The target is a protein containing a LuxR-type helix-turn-helix domain, a fold generally associated with DNA binding. The sequence considered here may represent only one domain of the full protein.

Target sequence: MSMLSYETDRRPQPDNPCLRSDEVHLLSLLATGLPVESVARRLHVCPRTVRRRYRGVCDKIGVSSVIEAVAWAARRRLI

The binder is a helical miniprotein of 87 residues, with the starting sequence: ESEEFAEAFLRKALKIFGYFAEIVMETDNPELTKLFRKFNRYFVKSVRDGRIDESISKLFDELFKLIQKELGMPEEELLAKIAEKAQ

Predicted starting complex, target first:
């Protein structure tokens, strides 16, 4: 029985995910349905950076897709 | 109790929408982009309002057909992928 299941519990920190303003802005652009290349142009980054950033946002708030992250933010009126 | 059921239903719907979003986010097809942007506008509104806008199902049907065309995928194959994503 180990405690090992909860030893892999490098547990998530006590979680109050707060998005930075640039992360909220990213979600607002993605929420409009723009393709990644259009979002990248507006943010002056490459598309790979856009994908990395929204995946990071998804990981931070505990969802697995950009639409789930958009829903999460919309419920909270952040976008 | 019905709140948990609605939440589970929404979670499944979001998986399907996420799959569609991944396809559309990489497209250069302006017709598909235009429709997806319209769908997203109603989707965000529905989430903010806490209720499903009636337009969502009609727009989903339109999206399904355009995504089918974009992928060149038979209807039953796309339905199977959607079922897999919804788990």
């Amino acid at each position: 029985m180990s405690m090992l299941s909860y030893e892999t519990d490098r547990r998530p920190q006590p979680d109050n995910p707060c998005l930075r303003s640039d992360e909220v802005h990213l979600l607002s652009l993605l929420a409009t349905g723009l393709p990644v290349e259009s979002v990248a142009r507006r943010l002056h980054v490459c598309p790979r950076t856009v994908r990395r950033r929204y995946r990071g946002v998804c990981d931070k708030i505990g969802v697995s897709s950009v639409i789930e992250a958009v829903a999460w933010a919309a419920r909270r009126r952040l976008i | 109790e019905s709140e948990e059921f609605a939440e589970a239903f929404l979670r499944k719907a979001l998986k399907i929408f996420g799959y569609f979003a991944e396809i559309v986010m990489e497209t250069d097809n302006p017709e598909l982009t235009k429709l997806f942007r319209k769908f997203n506008r109603y989707f965000v509104k529905s989430v903010r309002d806490g209720r499903i806008d009636e337009s969502i199902s009609k727009l989903f049907d339109e999206l399904f057909k355009l995504i089918q065309k974009e992928l060149g995928m038979p209807e039953e194959e796309l339905l199977a992928k959607i079922a897999e994503k919804a788990q």

The site on the target comprises the helical residues L30, A31 and T32, the loop from G33 to P35, and the helical residues V36, R42, R51 and Y54. It continues from S65 along the helix bearing V66, I67, E68, V70, A71, A74 and R75, and ends at the loop residues R77 and I79. The binder faces this surface with helices 1 and 2.

All structures and binding effects described here are computed estimates, and only experiment could confirm them. Each round makes substitutions in the binder and compares the variant with the parent sequence, the best design up to that point.

## Round 1: L14→E and F36→Y

L14, on helix 1, packs against target E68 and A71, while F36, on helix 2, rests on target G33. The variant with L14→E and F36→Y should, by prediction, bind more tightly than the starting design, and it becomes the parent sequence.

E14 keeps the contact with A71 and forms a salt bridge with target R75, although it lies near the like-charged E68. Y36 still rests on G33. Elsewhere, binder R11 approaches R75, binder A21 leaves target I67, and binder N40 loses its hydrogen bond to the backbone of target A31. The salt bridge is a plausible source of the gain, but neither substitution is tested alone.

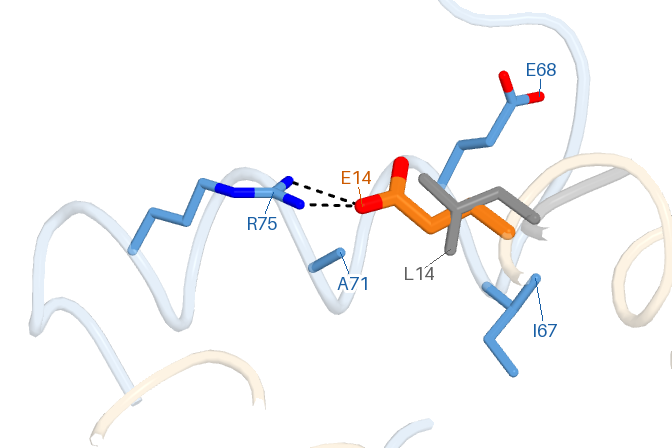
L14→E is shown with target I67, E68, A71 and R75, with the old side chain in gray, the new one in orange and the target residues in blue. Each close-up shows one of several predicted models, with close polar atoms joined by dashes; only those that persist from model to model count as bonds in the text.

## Round 2: T27→I and R37→L

T27, in a binder loop, only grazes target P35. R37, on helix 2, packs along target T32, G33 and L34 and hydrogen-bonds to the T32 backbone. As long as T27→I and R37→L are both included, the binder is predicted to fall far short of the parent sequence, which is retained.

The variant has no reliably modelled pose. A leucine side chain cannot donate a hydrogen bond, which may matter beside this stretch of backbone, though T27→I could also contribute.

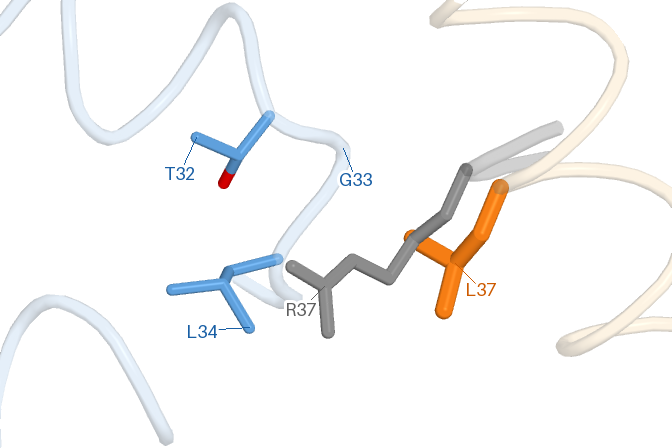
R37→L is shown with target T32, G33 and L34.

## Round 3: R37→Y and F43→W

R37→Y replaces the same arginine along target T32 to L34, and F43→W enlarges a helix 2 residue that packs on target I67 and A71. The prediction flags a possible large loss of affinity, and the pair is discarded.

Y37 shifts to target G33, L34 and P35 and bonds to the V36 backbone instead of T32. W43 keeps I67 but loses A71. Binder E22 and Y36 pick up target S65 and I67, respectively, while binder M25 loses its backbone hydrogen bond to target V36. The larger rings may unseat the binder, though their effects cannot be separated.

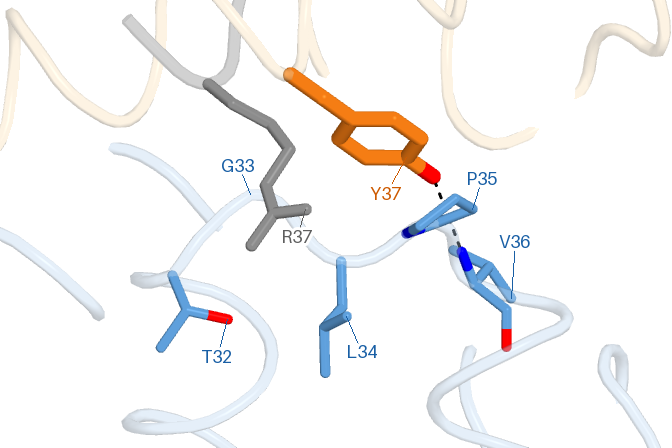
R37→Y is shown with target T32, G33, L34, P35 and V36.

## Round 4: N40→M

N40, on helix 2, lies against target A31 and G33. With N40→M, predicted binding goes up, and the substitution is carried forward.

M40 retains those contacts and also reaches target I67 and V70. Binder A21 returns to I67, while binder R48 slips off target A74. The asparagine had already lost its hydrogen bond, so a longer, nonpolar side chain probably gives up little while filling the hydrophobic space between the target's loop and helix.

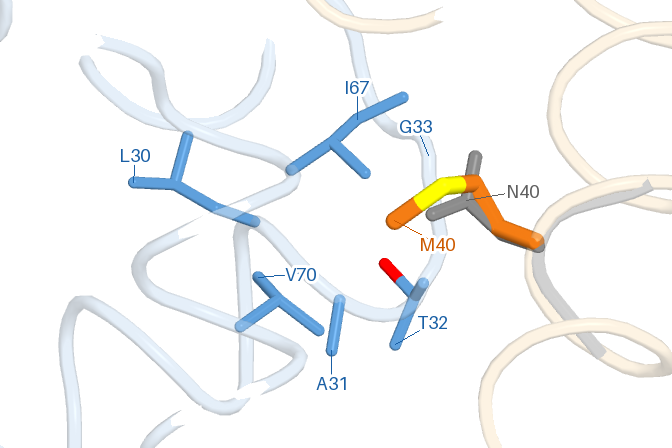
N40→M is shown with target L30, A31, T32, G33, I67 and V70.

## Round 5: G18→F and M25→D

G18, on helix 1, has marginal contact with target S65 and I67. M25, further along, packs on target V36, Y54 and V66 and makes a backbone-to-backbone hydrogen bond with V36. The complex with G18→F and M25→D is predicted to be far weaker than that of the parent sequence, and neither substitution is kept.

No dependable pose emerges. Aspartate would bring a charge into a hydrophobic patch, and phenylalanine may not fit where glycine stood; either could account for the result.

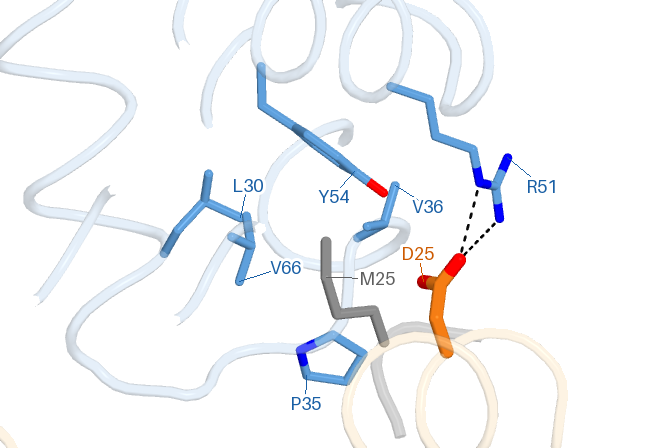
M25→D is shown with target L30, P35, V36, R51, Y54 and V66.

## Round 6: S55→E

S55 lies on helix 3 and has no persistent contact with the target. The modelled interaction is essentially unaffected by S55→E, and the parent sequence stands. E55 also stays clear of the target, so its charge presumably has no partner there.

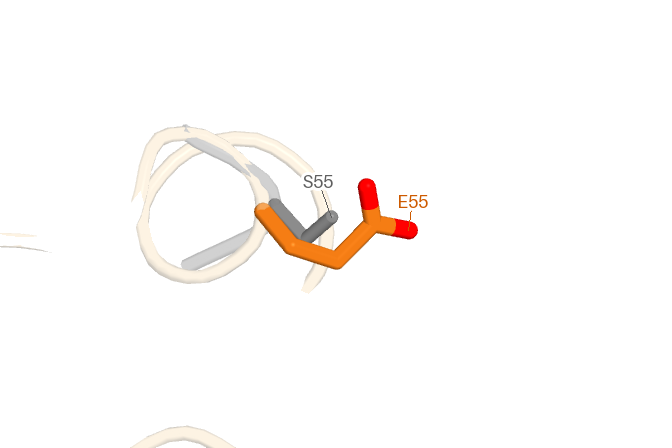
S55→E is shown with no target residue near enough to be drawn.

## Round 7: R11→E and G18→A

R11, on helix 1, packs against target R75 despite their shared charge, and G18 skims target S65 and I67. The variant with R11→E and G18→A is expected to bind about as well as the parent sequence, and it is not adopted.

E11 makes only glancing contact with R75, and A18 remains as peripheral as the glycine. Reversing the charge yields no salt bridge, and any relief of repulsion may be offset by lost packing.

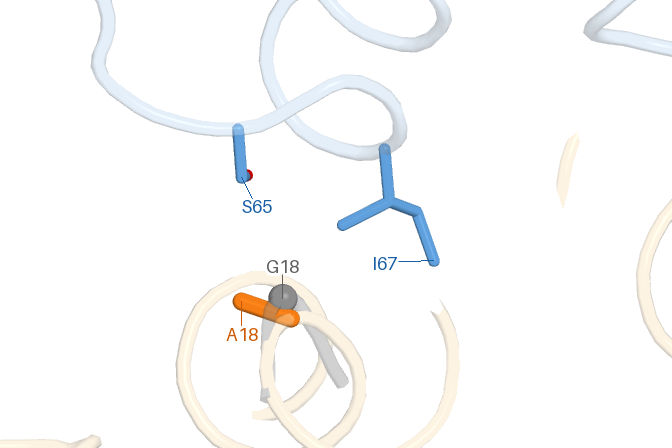
G18→A is shown with target S65 and I67.

## Round 8: L59→A

L59, on helix 3, makes no lasting contact with the target. With L59→A included, the binder is predicted to track the parent sequence closely, and leucine stays. A59 is likewise outside the interface, which probably explains the tolerance.

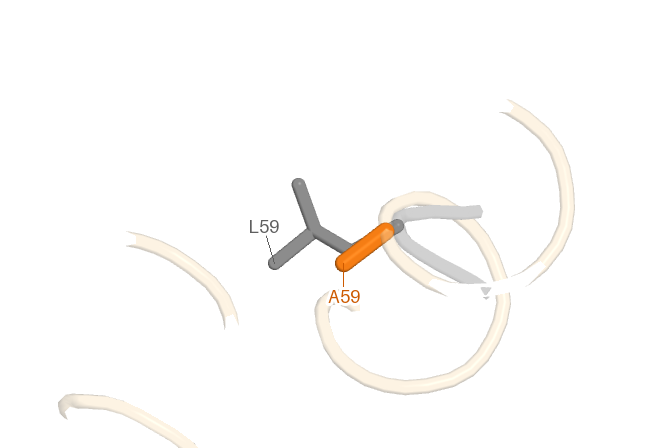
L59→A is shown with no target residue in range.

## Round 9: E14→K, Y36→F, F39→Y and V47→H

E14 packs on target E68 and pairs with target R75. On helix 2, Y36 rests on target G33, F39 brushes I67, and V47 packs on A71, A74 and R75. Together, E14→K, Y36→F, F39→Y and V47→H point to a large drop in predicted affinity, and all are set aside.

K14 still packs on E68 but now presents a like charge to R75, from which binder R11 moves away. F36 keeps G33, Y39 has no stable contact, and H47 loses A74. The broken salt bridge and the poorer fit at position 47 are both reasonable explanations.

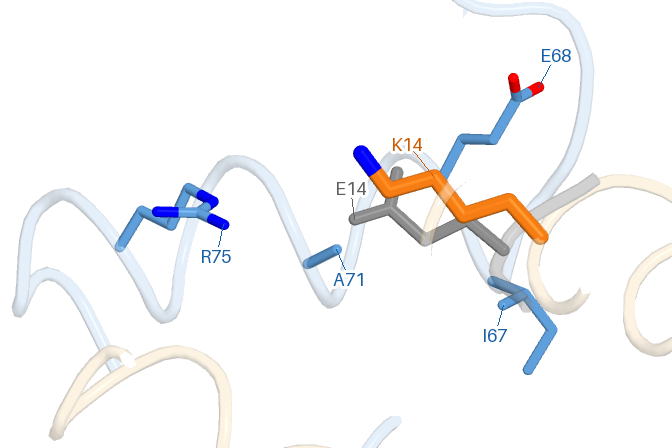
E14→K is shown with target I67, E68, A71 and R75.

## Round 10: L10→Y, E22→D, R37→Q and F39→K

Binder L10, E22 and F39 lightly touch target R75, S64 and I67, respectively, whereas R37 is bonded to the target's T32 backbone. With L10→Y, E22→D, R37→Q and F39→K, computed binding goes down sharply, and the parent sequence is unchanged.

The variant cannot be placed with confidence. Glutamine may lack the reach of arginine, and lysine would put a charge beside the nonpolar I67, but no single cause is established.

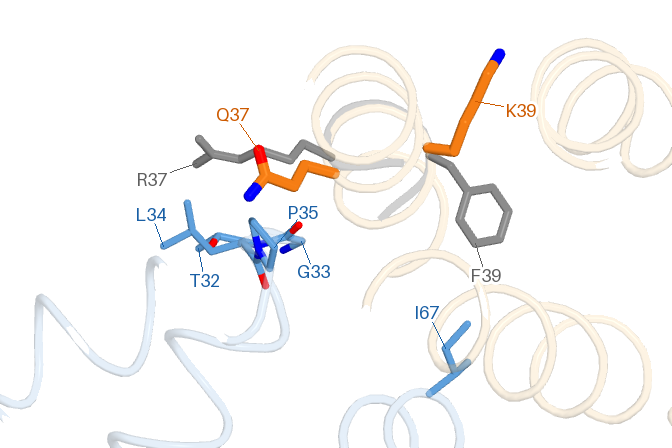
R37→Q and F39→K are shown with target T32, G33, L34, P35 and I67, with the variant laid onto the earlier design's pose.

## Round 11: A21→S

A21, on helix 1, packs on target I67. The complex with the A21→S variant is modelled as about as tight as that of the parent sequence, which remains in place. S21 only grazes target S65, V66 and I67, suggesting that the alanine's contact contributes little.

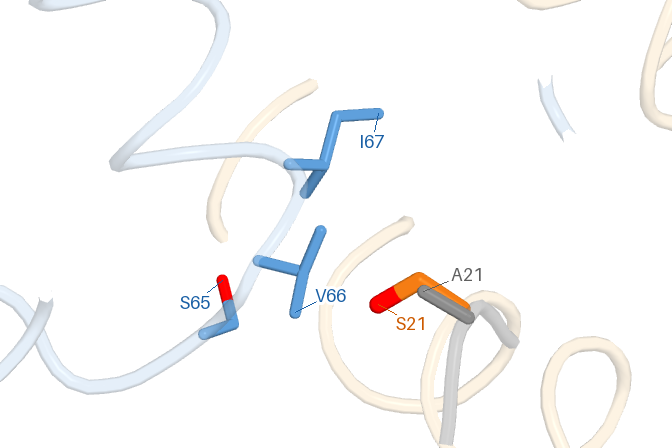
A21→S is shown with target S65, V66 and I67, with the old binder laid onto the new pose.

## Round 12: E14→D, E26→L, Y36→H and V44→A

Binder E14 and E26 form salt bridges with target R75 and R51, respectively. Y36 covers target G33, and V44 lies at the fringe of A31, V70 and A74. The predicted interaction suffers greatly under E14→D, E26→L, Y36→H and V44→A, and the variant is dropped.

No credible pose is obtained. Leucine cannot pair with R51 and aspartate may be too short for R75, so both salt bridges could be lost, although the other substitutions may share responsibility.

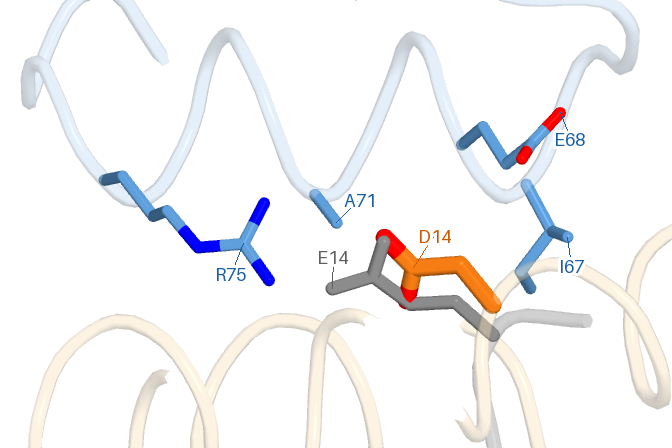
E14→D is shown with target I67, E68, A71 and R75.

## Round 13: R37→N

R37, which spans target T32 to L34 and bonds to the T32 backbone, is here replaced alone. The R37→N variant should bind less tightly than the parent sequence, according to the prediction, so arginine is retained.

N37 bonds to the G33 backbone and packs only on that residue. New contacts of binder Y36 with target I67 and binder V44 with target A31 do not compensate. Arginine appears to suit this position because it combines a long packing surface with a hydrogen bond donor that reaches T32.

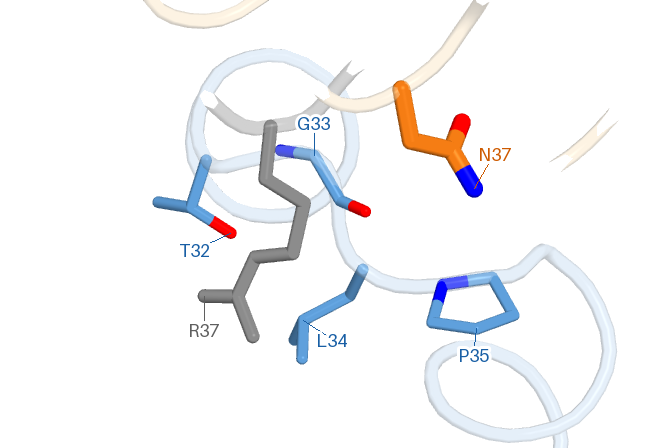
R37→N is shown with target T32, G33, L34 and P35.

## Round 14: M25→V

M25 lies against target V36, Y54 and V66, with its backbone bonded to that of V36. As long as M25→V is present, the binder is expected to underperform the parent sequence, and the substitution is not kept.

V25 packs only on V36, and the backbone hydrogen bond is gone. Valine is nonpolar but short and β-branched, so it probably cannot reach across the patch.

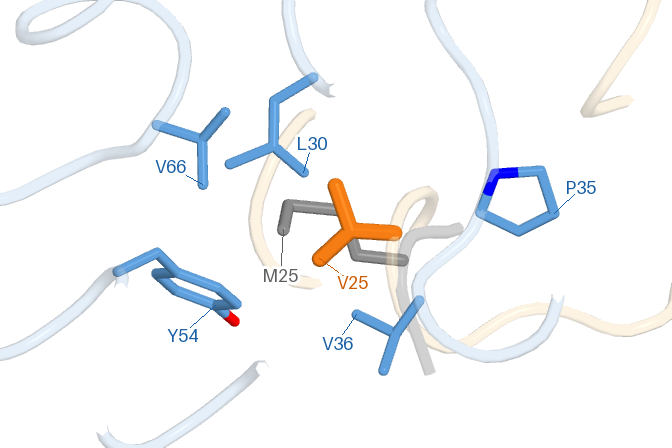
M25→V is shown with target L30, P35, V36, Y54 and V66.

## Round 15: K15→I, M25→Q, E26→L and R37→N

K15 is in slight contact with target E68, M25 occupies the patch at target V36, E26 pairs with target R51, and R37 follows target T32 to L34. For K15→I, M25→Q, E26→L and R37→N together, the computation signals a large loss of affinity, and the parent sequence stands.

I15, Q25 and L26 make no sustained contacts, and N37 again holds only G33. Binder F17 and A21 leave target I67, and binder T33 leaves target P35. The predicted loss exceeds that of R37→N alone, probably because much of helix 1 also disengages.

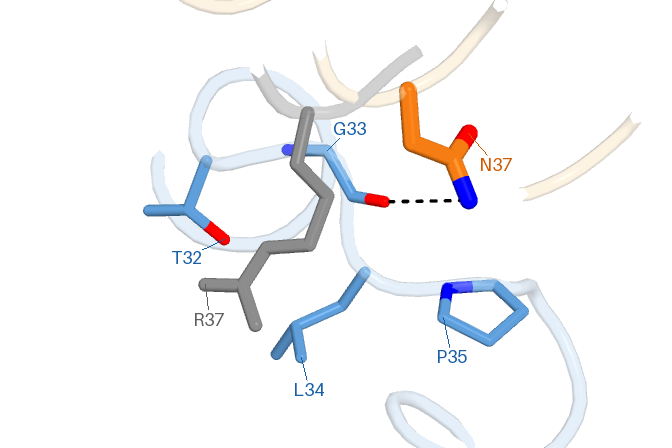
R37→N is shown with target T32, G33, L34 and P35.

## Round 16: E22→D, E54→P, S57→R and F60→M

E22 skims target S64. Binder E54, in a loop, and S57 and F60, on helix 3, have no stable contact with the target. With E22→D, E54→P, S57→R and F60→M, predicted binding rises, and this variant becomes the parent sequence.

None of the new residues engages the target steadily. Binder E26 now packs on target V36 and binder F39 on target I67, while binder A21 loses I67 and binder R37 nears the like-charged target R42. The effect may be indirect, through the binder's own packing, and cannot be assigned to any one substitution.

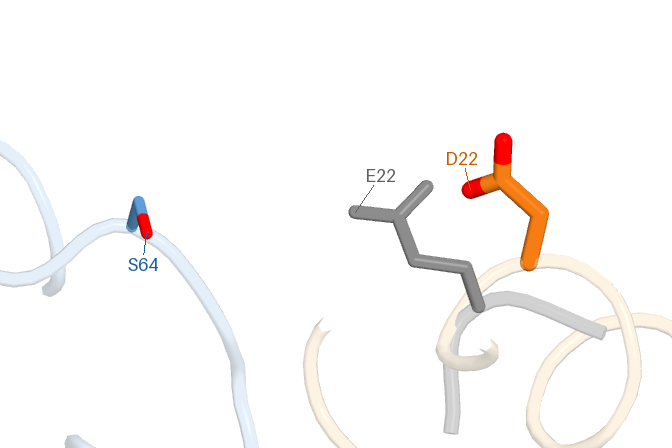
E22→D is shown with target S64.

## Round 17: E14→D and R48→E

E14 packs on target A71 and pairs with target R75. R48, on helix 2, hydrogen-bonds through its backbone to target R77 and also bonds to the backbone of target I79. The complex with E14→D and R48→E is computed to be much weaker than that of the parent sequence, and both are rejected.

D14 loses A71 and the salt bridge and lies against the like-charged target E68. E48 keeps the bond to R77 but not that to I79. Binder F39 also leaves target I67, and binder R37 moves away from target R42. The shorter acid seems to keep the repulsion without the attraction, though R48→E may contribute as well.

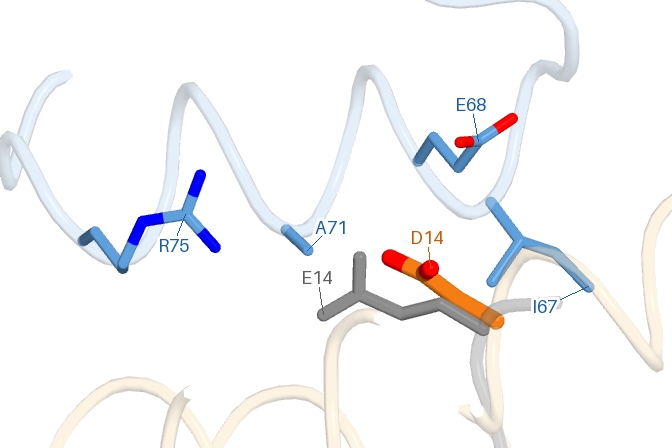
E14→D is shown with target I67, E68, A71 and R75.

## Round 18: F64→L

F64, on helix 3, has no regular contact with the target. The predicted interaction benefits from F64→L, which joins the parent sequence. L64 also stays away from the target, so the contacts do not explain the gain.

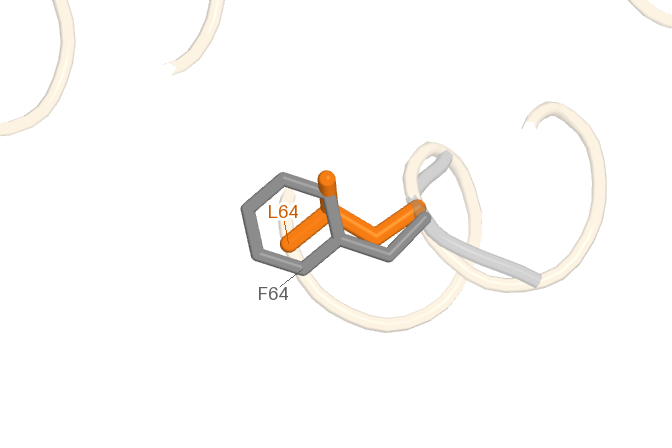
F64→L is shown with no target residue close enough to appear.

## Round 19: M25→L

M25 still packs on target V36, Y54 and V66 and bonds to the V36 backbone. The M25→L variant is expected to bind about as well as the parent sequence, and methionine stays.

L25 loses the packing on V36 but preserves the backbone hydrogen bond and the contacts with Y54 and V66. Binder E14 gains packing on target E68. Unlike valine, leucine appears long enough to span this hydrophobic patch.

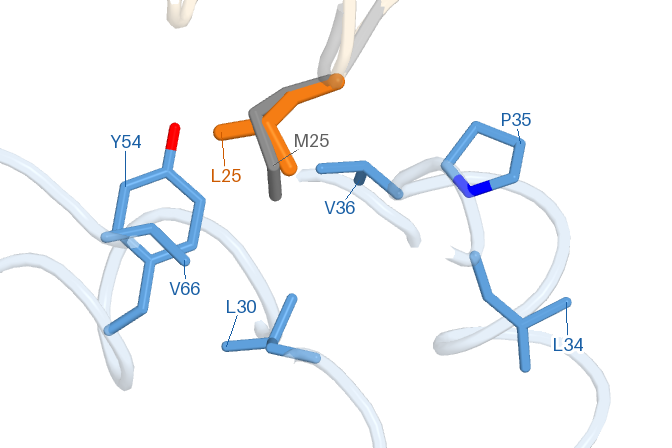
M25→L is shown with target L30, L34, P35, V36, Y54 and V66.

## The resulting design

The best design is that of round 18, which carries L14→E, E22→D, F36→Y, N40→M, E54→P, S57→R, F60→M and F64→L. It is predicted to bind far better than the starting design, and its interface is modelled with confidence.

Final sequence: ESEEFAEAFLRKAEKIFGYFADIVMETDNPELTKLYRKFMRYFVKSVRDGRIDPSIRKLMDELLKLIQKELGMPEEELLAKIAEKAQ

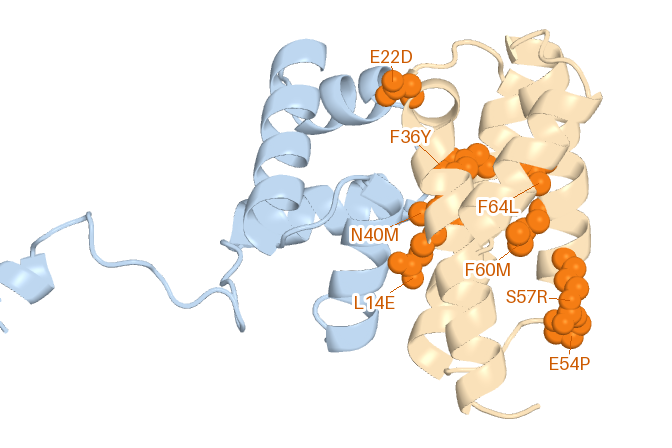
The whole final complex is shown with the target in pale blue, the binder in pale orange and the side chains that differ from the start as orange spheres.

## What the target asks of a binder

The predictions favor a nonpolar center bordered by hydrogen bonds and salt bridges. Binder F17, F39, M40 and F43 surround target I67, and V47 covers target A71, A74 and R75. Single substitutions support a long nonpolar side chain at binder position 40, reaching target I67 and V70, and methionine or leucine at position 25, reaching target Y54 and V66. Position 37 favors arginine, which lies along target T32 to L34 and bonds to the backbone; every variant lacking it is predicted to bind less well.

Evidence at the border is less direct, since it comes from combined substitutions. It favors glutamate at binder positions 14 and 26, opposite target R75 and R51, and retention of R48 beside target R77. In the final model, binder E7 also pairs with R75, while binder T33 and Y36 rest on target P35 and G33.

The predictions argue against valine at position 25 and asparagine at position 37. More tentatively, they disfavor polar residues at 25, aspartate or lysine at 14, leucine at 26, and bulkier rings at 18, 43 and 47. The substitutions tried at 21, 55 and 59 are about neutral, whereas the predicted gain from F64→L suggests that positions outside the interface can still matter.